# Shaping a minibinder against HupH

The target is HupH, a hydrogenase expression protein from Chromatiaceae, and the sequence used here may cover just one of its domains. The site spans strands, loops and short helical stretches, and our binder is a helical protein of 89 residues.

Target sequence: MSDQASKPTADDPEWDAAKAILHQVRLALGHLADTGETAQIDLRAQPLAPGDLERLLAWLGRGEVEATVTALGPTRVWESAVPGVWLVDHRDADDERLTLQIEVAPFPDILRSPPQDIEQAVATLDARLGAAVDGGP

Starting binder: QEYEIKELFAEAYENKSFVDEAVKAFLEYMAEEGYIDEDDIDKLKEKLVKIVDEFFDKIDEDDDYESFGRPLLVLKYITKGFYRQLQSQ

Predicted structure:
């Protein structure tokens, strides 16, 4: 209930780096809408004061979509409350954050099945189906 | 070049002595594409080899894991992040 009381305001001088990031997001979202070009912003490369990252994430909010990608460790992906603005949180095996990125896109590229993997999967599935038939009654 | 990187990673999965070479080839490709500076390859390689080794250690040897597209896509995201963090120092 009180979590929204911590949202940053335009008058907070320690919020300047976060406001710059939100401006970059606004520009990227406009560009996405106009041209379809996507963008990525690395949040750990930004000069955020302690606690400002959490305030920025709270300001962006959570949308309706989330996923986990287990390749190369757990990567958590979620849409913010702003459509087309996604968070991509890469962690190592010890749950230490490696990178945290905003991706401005209609769909995060990391969630797609790469076309070459799909093509390879057809052959793999054929082999598995052949083994199942041979091993079955 | 992307298909060559995928093949090197498949080979490195089968023979872990090739992990260093596969990661270096991946980073050279990233540099050619303009995502990172060539001068930062050795620093980034140090970080990425550990990540790839840990991933390969988790894959069950009995699985026919032949599809490396998504692992490489994840590695690209991680690499861009580490590079930008280095540039912010």
């Amino acid at each position: 209930m009180s979590d929204q009381a911590s949202k940053p305001t335009a008058d907070d001088p320690e919020w300047d780096a976060a406001k710059a990031i939100l401006h970059q997001v606004r520009l990227a979202l406009g560009h996405l809408a106009d041209t379809g070009e996507t963008a990525q912003i690395d949040l750990r490369a930004q000069p955020l004061a302690p606690g400002d990252l959490e305030r920025l994430l709270a300001w962006l909010g959570r949308g309706e979509v989330e996923a986990t990608v287990t390749a190369l460790g757990p990567t958590r992906v979620w849409e913010s409350a702003v459509p087309g603005v996604w968070l991509v949180d890469h962690r190592d095996a010890d749950d230490e954050r490696l990178t945290l990125q905003i991706e401005v896109a209609p769909f995060p590229d990391i969630l797609r099945s790469p076309p070459q993997d799909i093509e390879q999967a057809v052959a793999t599935l054929d082999a598995r189906l052949g083994a199942a038939v041979d091993g079955g009654p | 070049q992307e298909y060559e990187i995928k093949e090197l990673f498949a080979e490195a999965y089968e023979n872990k002595s090739f992990v260093d070479e596969a990661v270096k080839a991946f980073l050279e490709y990233m540099a050619e594409e303009g995502y990172i500076d060539e001068d930062d390859i050795d620093k980034l390689k140090e970080k990425l080899v550990k990540i790839v080794d840990e991933f390969f250690d988790k894959i069950d040897e009995d699985d026919d894991y032949e599809s490396f597209g998504r692992p490489l896509l994840v590695l690209k995201y991680i690499t861009k992040g580490f590079y930008r963090q280095l540039q912010s120092q």

On the target, Ala71, Leu72, Leu98 and Ile110 offer nonpolar surface, while Gln40, His90 and Gln101 offer hydrogen bonds. Asp92 and Asp94 make one loop acidic, and the stretch from Ile110 to Asp117 exposes backbone groups. The binder meets this site mainly with its fourth helix.

Every structure and binding effect we discuss is a prediction, and nothing has been measured. Each variant is compared with the reference, meaning the best design so far. Edits always refer to the binder.

## 1. Positions 70, 71 and 82

We begin with p.Arg70Phe, p.Pro71Glu and p.Phe82Leu, and the variant scores far below the reference. No reliable complex is predicted. In the starting design, binder Arg70 hydrogen-bonds to target Ser113 and the backbone of Ile110, Leu111 and Arg112, which a phenyl ring cannot do. That makes it a suspect, but binder Pro71 and Phe82 also make contacts, so we cannot assign the blame.

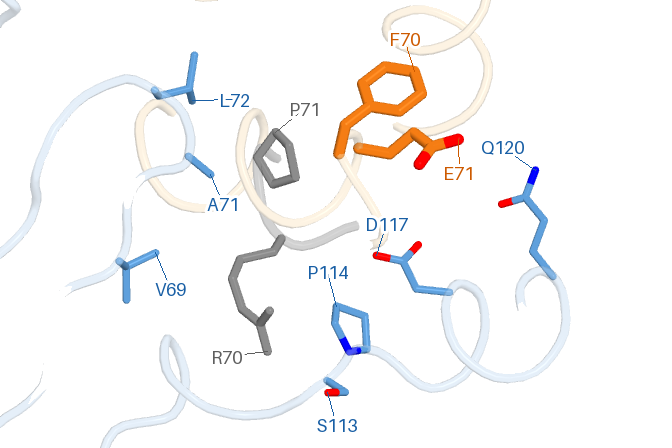
Edits p.Arg70Phe and p.Pro71Glu are laid onto the reference pose near target Leu72, Ser113 and Asp117, with old side chains gray, new ones orange and target residues blue. The close-ups each come from a single predicted structure, whose polar contacts are dashed; the text goes by what most predictions agree on, which may be fewer bonds.

## 2. Positions 6, 58, 68 and 70

Combining p.Lys6Arg, p.Lys58Tyr, p.Phe68Trp and p.Arg70Leu also scores far below the reference, with no dependable placement. Arginine could in principle keep binder Lys6's salt bridge to target Asp117, and binder Lys58 and Phe68 only graze the target. Leucine's inability to replace Arg70's side-chain hydrogen bonds seems the likelier cause.

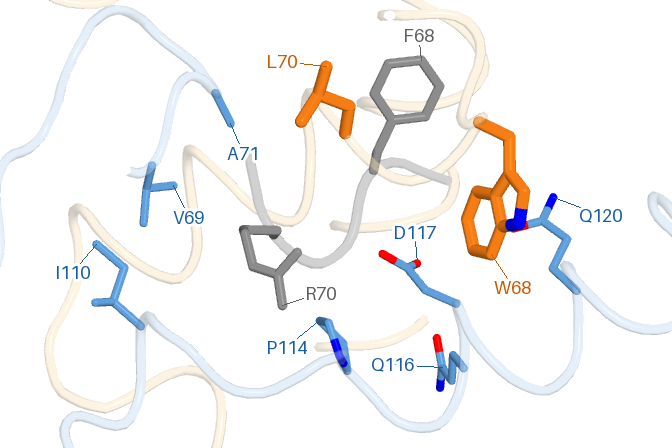
Edits p.Arg70Leu and p.Phe68Trp are laid onto the reference pose near target Ile110, Pro114 and Asp117.

## 3. Positions 51, 70 and 71

With p.Ile51Tyr, p.Arg70Leu and p.Pro71Trp, the design scores far below the reference, and its position on the target is uncertain. Besides removing the arginine, these edits put large rings where binder Ile51 and Pro71 rest against target Leu72, so crowding may contribute.

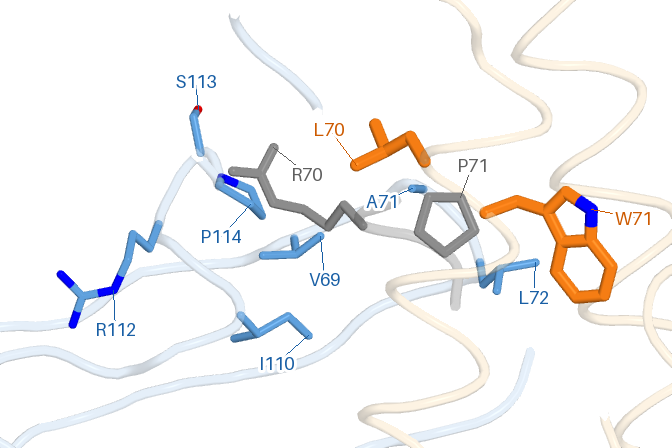
Edits p.Arg70Leu and p.Pro71Trp appear beside target Ala71, Leu72 and Ser113.

## 4. Position 73

The single edit p.Leu73Asn scores below the reference. Binder Leu73 lies against target Ile110, whereas asparagine only brushes Asp109 and Pro114. Binder Tyr77 loses contacts too, and a new hydrogen bond from binder Arg84 to target Gln40 does not compensate. We infer that Ile110 prefers a nonpolar partner.

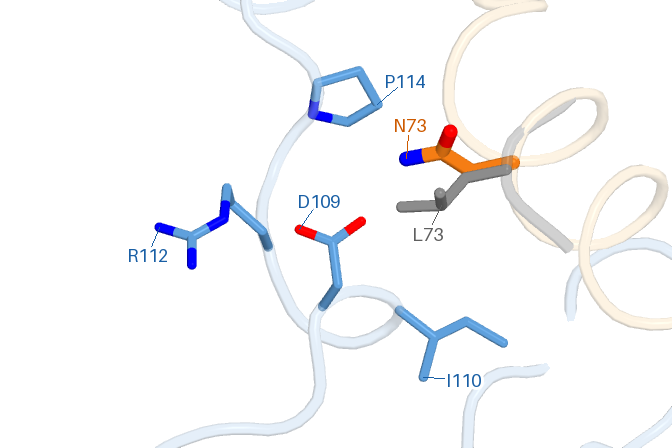
Edit p.Leu73Asn is shown with target Asp109, Ile110 and Pro114.

## 5. Position 51

Next comes p.Ile51Thr, which scores about level with the reference and is not kept. In the binder's third helix, the smaller threonine still touches target Leu72 but lets go of Leu98, while binder Lys58 gains a hydrogen bond to the backbone of target Thr70. Either these changes offset each other or neither matters much.

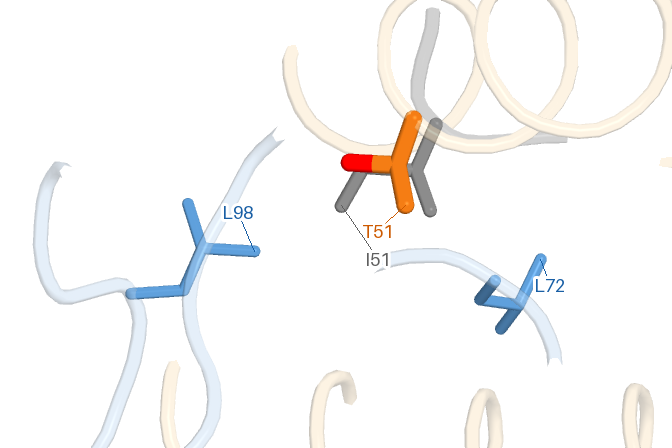
Edit p.Ile51Thr is shown with target Leu72 and Leu98.

## 6. Positions 70, 75 and 88

Together, p.Arg70Leu, p.Leu75Tyr and p.Ser88Tyr score far below the reference and yield no trustworthy pose. The tyrosines add bulk where binder Leu75 meets target Leu72 and binder Ser88 meets target Ala45. They might fit poorly, but the recurring loss of Arg70 prevents us from judging them.

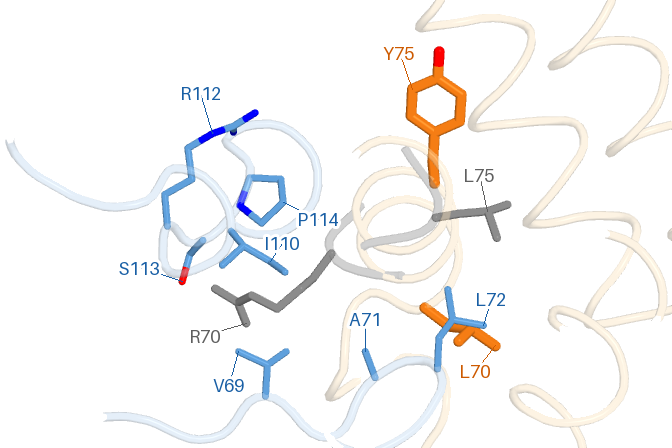
Edits p.Arg70Leu and p.Leu75Tyr are laid onto the reference pose near target Leu72, Ile110 and Arg112.

## 7. Position 71

On its own, p.Pro71Glu scores above the reference and is carried forward. Glutamate touches target Ala71 and Leu72, just as proline does. Elsewhere, binder Lys58 engages target Ala93 and forms a salt bridge with Asp94, while binder Gly69 and Arg70 lose backbone hydrogen bonds to target Asp117, and binder Val74 leaves Leu72.

Removing proline may let the fourth helix settle differently, though the contacts give no clear explanation. We do learn that this edit is not harmful by itself, despite its presence in the first variant.

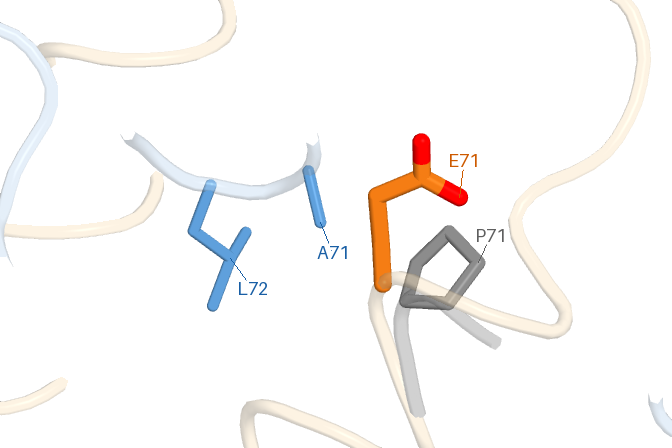
Edit p.Pro71Glu is shown with target Ala71 and Leu72.

## 8. Positions 55, 77 and 84

The variant with p.Phe55Tyr, p.Tyr77Ser and p.Arg84Gln scores above the reference and takes its place. Binder Tyr77 lies against target Gln40, Asp109 and Ile110, hydrogen-bonding to Asp109. Serine trades those contacts for hydrogen bonds to His90 and Gln101. Binder Gln84 adds hydrogen bonds to the backbone of target Gln40 and Asp42, where arginine simply leans on Asp42. Binder Tyr55 retains target Leu72 but loses Ala71.

Shorter polar side chains may let the helix sit more snugly against these strands, although no edit earns the credit alone.

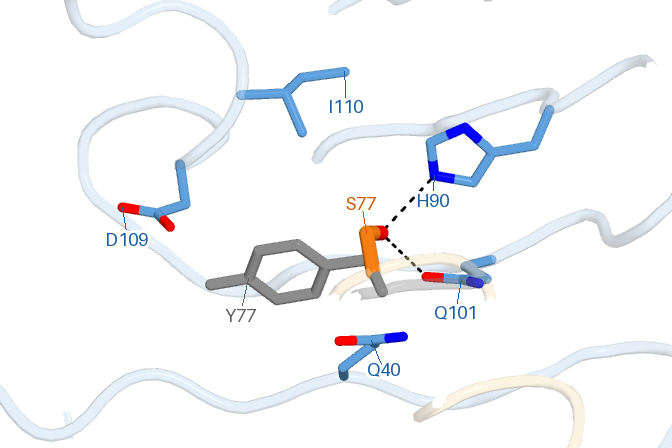
Edit p.Tyr77Ser is shown with target Gln40, His90, Gln101 and Ile110.

## 9. Positions 6, 18, 54 and 68

Adding p.Lys6Met, p.Phe18Leu, p.Glu54Lys and p.Phe68Ser gives a design that scores above the reference, so all four are kept. Binder Glu54 holds a negative charge near target Asp92 and Asp94, and lysine turns that likely repulsion into salt bridges with both.

In the first helix, binder Met6 gives up the salt bridge to target Asp117 and rests on Gln116, while binder Glu2 and Tyr3 gain hydrogen bonds to target Gln116 and Glu119, respectively. Binder Leu18 has no persistent target contact, Ser68 only skims the surface, and Glu71 loosens its contacts. The charge reversal is an attractive explanation, but it is never tested alone.

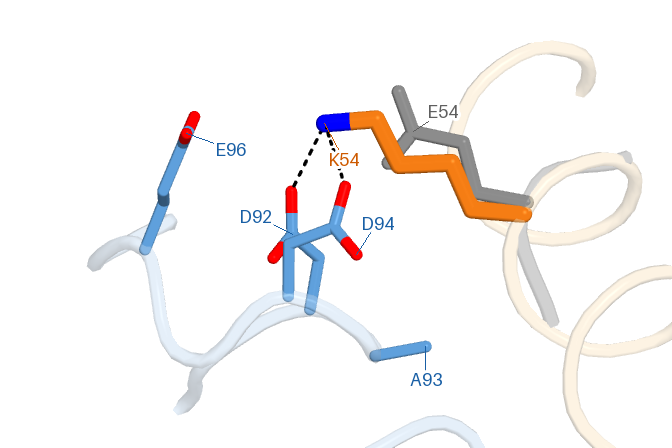
Edit p.Glu54Lys is shown with target Asp92, Asp94 and Glu96.

## 10. Position 2

With p.Glu2Asn, the variant scores about the same as the reference, which stays in place. Asparagine still touches target Gln116 but lacks glutamate's hydrogen bond. That bond seems to contribute little, perhaps because water can replace it near the binder's tip.

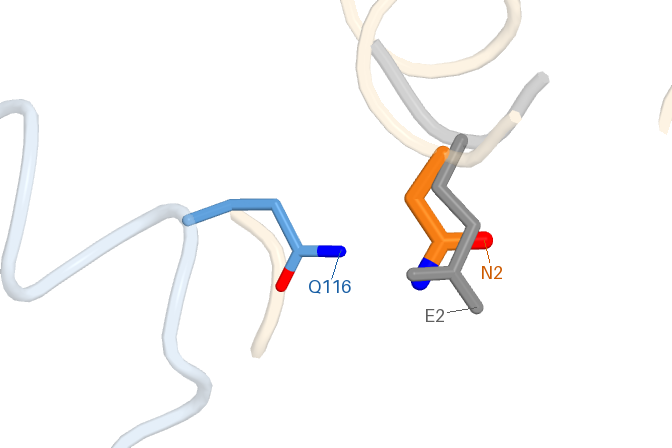
Edit p.Glu2Asn is shown with target Gln116.

## 11. Positions 55, 70 and 74

Here p.Tyr55Phe, p.Arg70Glu and p.Val74Glu score far below the reference, and the prediction settles on no convincing complex. Position 55 merely reverts to its starting residue. At 70, a hydrogen-bond donor becomes an acid near target Asp117 and backbone carbonyls. At 74, a charge replaces a valine nestled against target Leu72 and Ile110. Either glutamate could plausibly be costly.

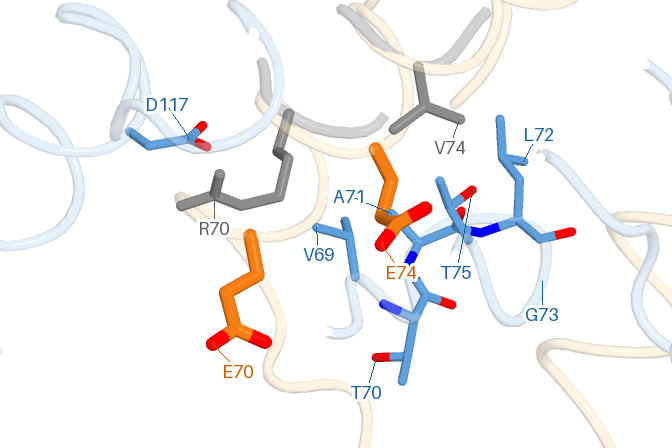
Edits p.Arg70Glu and p.Val74Glu are laid onto the reference pose near target Val69, Leu72 and Asp117.

## 12. Positions 2, 71 and 80

The set p.Glu2Val, p.Glu71Gln and p.Lys80Glu scores roughly even with the reference and is not adopted. Binder Val2 touches target Gln116 without a hydrogen bond, Gln71 sits more firmly on target Ala71 and Leu72, and Glu80 largely withdraws from target Gln40. Unless these effects cancel, all three positions have some latitude, and 71 need not be charged.

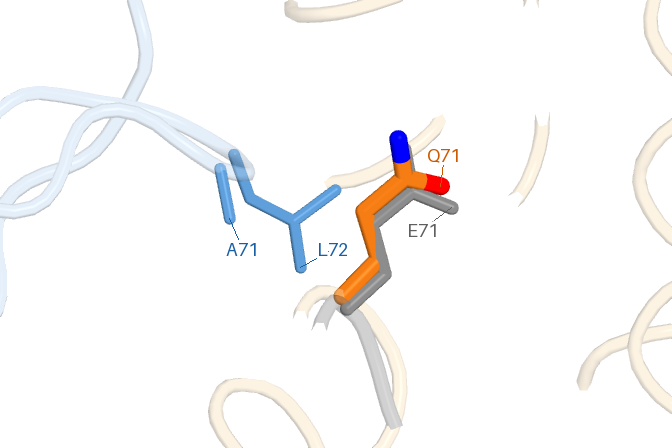
Edit p.Glu71Gln is shown with target Ala71 and Leu72.

## 13. Positions 70, 78 and 84

A variant carrying p.Arg70Trp, p.Ile78Gln and p.Gln84Asp scores far below the reference. Binder Trp70 covers target Val69 and the stretch from Leu111 to Pro114, but makes none of arginine's hydrogen bonds. Binder Asp84 loses glutamine's bonds to the target backbone and brings a negative charge near Asp42, while binder Gln78 keeps contact with target His90. Binder Leu73 also slips off target Arg112 and Pro114. Covering this surface appears to be no substitute for hydrogen-bonding to it.

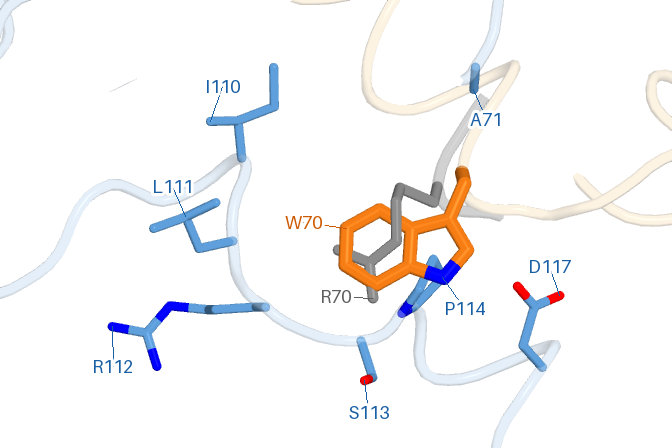
Edit p.Arg70Trp is shown with target Leu111, Arg112, Ser113 and Pro114.

## 14. Position 58

After p.Lys58Glu, the design scores about equal to the reference, so lysine stays. Contact with target Ala93 survives, but the salt bridge to Asp94 gives way to neighbouring like charges. The contacts do not explain why this costs so little. It cautions us against crediting that bridge for the gain in variant 7.

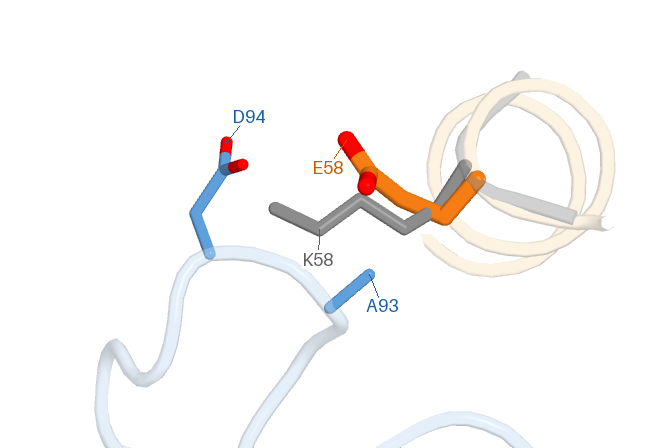
Edit p.Lys58Glu is shown with target Ala93 and Asp94.

## 15. Position 77

Changing just one residue, p.Ser77Met scores below the reference. Methionine keeps the backbone hydrogen bonds to target Gln40 and Gln101 and reaches Ile110, but loses serine's side-chain bonds to His90 and Gln101. Binder Arg70 also loses its bond to target Ser113. A small hydroxyl seems to suit this spot better than extra nonpolar bulk.

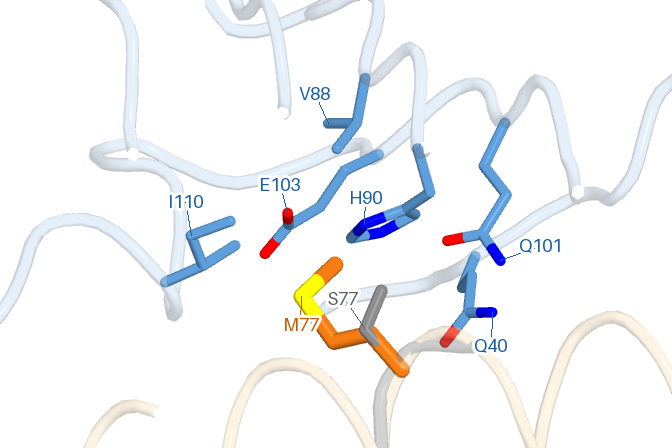
Edit p.Ser77Met is shown with target His90, Gln101 and Ile110.

## 16. Positions 2, 74, 77 and 84

Taken together, p.Glu2Ala, p.Val74Ile, p.Ser77Arg and p.Gln84Arg score below the reference. Binder Arg77 hydrogen-bonds to target His90 and Gln101 and even forms a salt bridge with Glu103. However, binder Arg84 lacks glutamine's bonds to the target backbone, Ile74 exchanges target Ile110 for Ala71 and His90, and Ala2 hardly reaches target Gln116. Binder Leu73 and Lys80 lose contacts as well. The larger side chains may disturb the seating of the helix, though we cannot separate their effects.

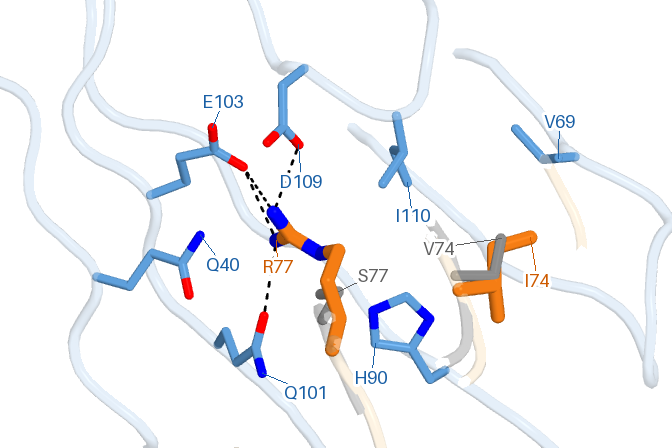
Edits p.Ser77Arg and p.Val74Ile are shown with target His90, Gln101, Glu103 and Ile110.

## 17. Positions 3, 6, 74 and 82

With p.Tyr3Pro, p.Met6Gln, p.Val74Pro and p.Phe82Tyr, the variant scores far below the reference. The binder adopts a different pose. Its Pro3 loses tyrosine's contacts with target Gln116 and Glu119, and its Gln6 and Pro74 have no lasting partners. Binder Tyr82 keeps target Leu98, leaves Thr99, and hydrogen-bonds to the backbone of Leu72, Gly73 and Arg91. Proline within the main contact helix may distort it, and those new bonds belong to the altered pose, so they say little about tyrosine's merit.

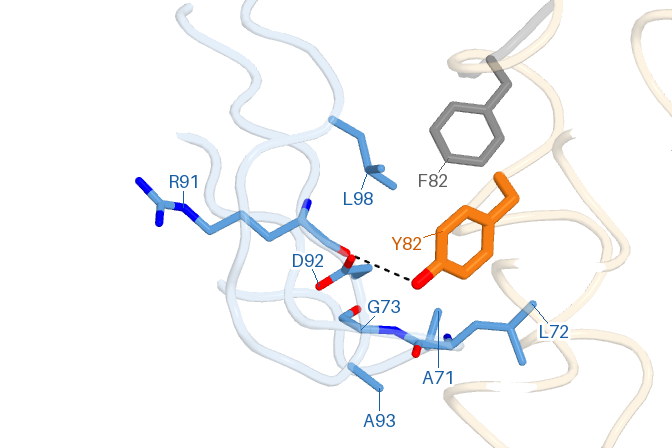
Edit p.Phe82Tyr is shown near target Leu72, Gly73, Arg91 and Leu98, with the old binder laid onto the new pose.

## What the predictions favor

The best design is variant 9, which also carries the edits from variants 7 and 8. It scores far above the start, with a confidently predicted interface.

Final binder: QEYEIMELFAEAYENKSLVDEAVKAFLEYMAEEGYIDEDDIDKLKEKLVKIVDKYFDKIDEDDDYESSGRELLVLKSITKGFYQQLQSQ

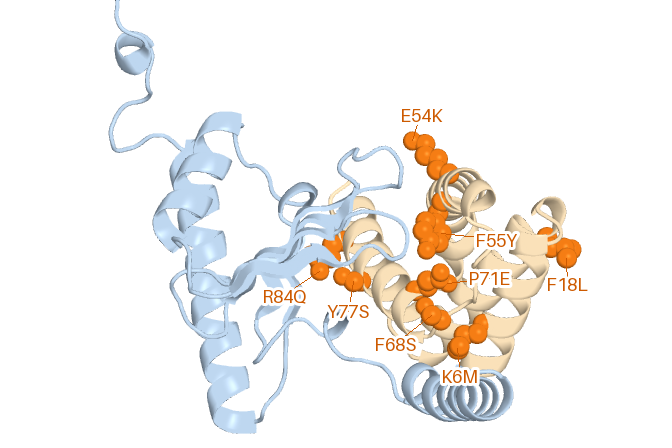
The whole final complex shows the target in pale blue, the binder in pale orange and side chains that differ from the start as orange spheres.

The predictions favor arginine at binder position 70, hydrogen-bonding to target Ser113 and the nearby backbone. Every variant replacing it scores far lower, although each has other edits too. Along the same helix, they favor nonpolar Leu73 against target Ile110 and a small, polar Ser77 against target His90 and Gln101. Binder Val74, Leu75, Ile78 and Phe82 supply further nonpolar contact, but their individual value is untested.

With support only from combined edits, the predictions also favor glutamine at binder position 84, reaching the target backbone at Gln40 and Asp42, and lysine at 54, facing the acidic loop. Glutamate is preferred over proline at 71, where glutamine appears acceptable too. Positions 2, 51 and 58 tolerate the changes tried singly.

They argue against giving up Arg70, making position 73 polar or enlarging 77, and more tentatively against charge or proline at 74. Overall, this target is predicted to prefer a well-seated helix with precisely placed hydrogen bonds, flanked by compact nonpolar side chains.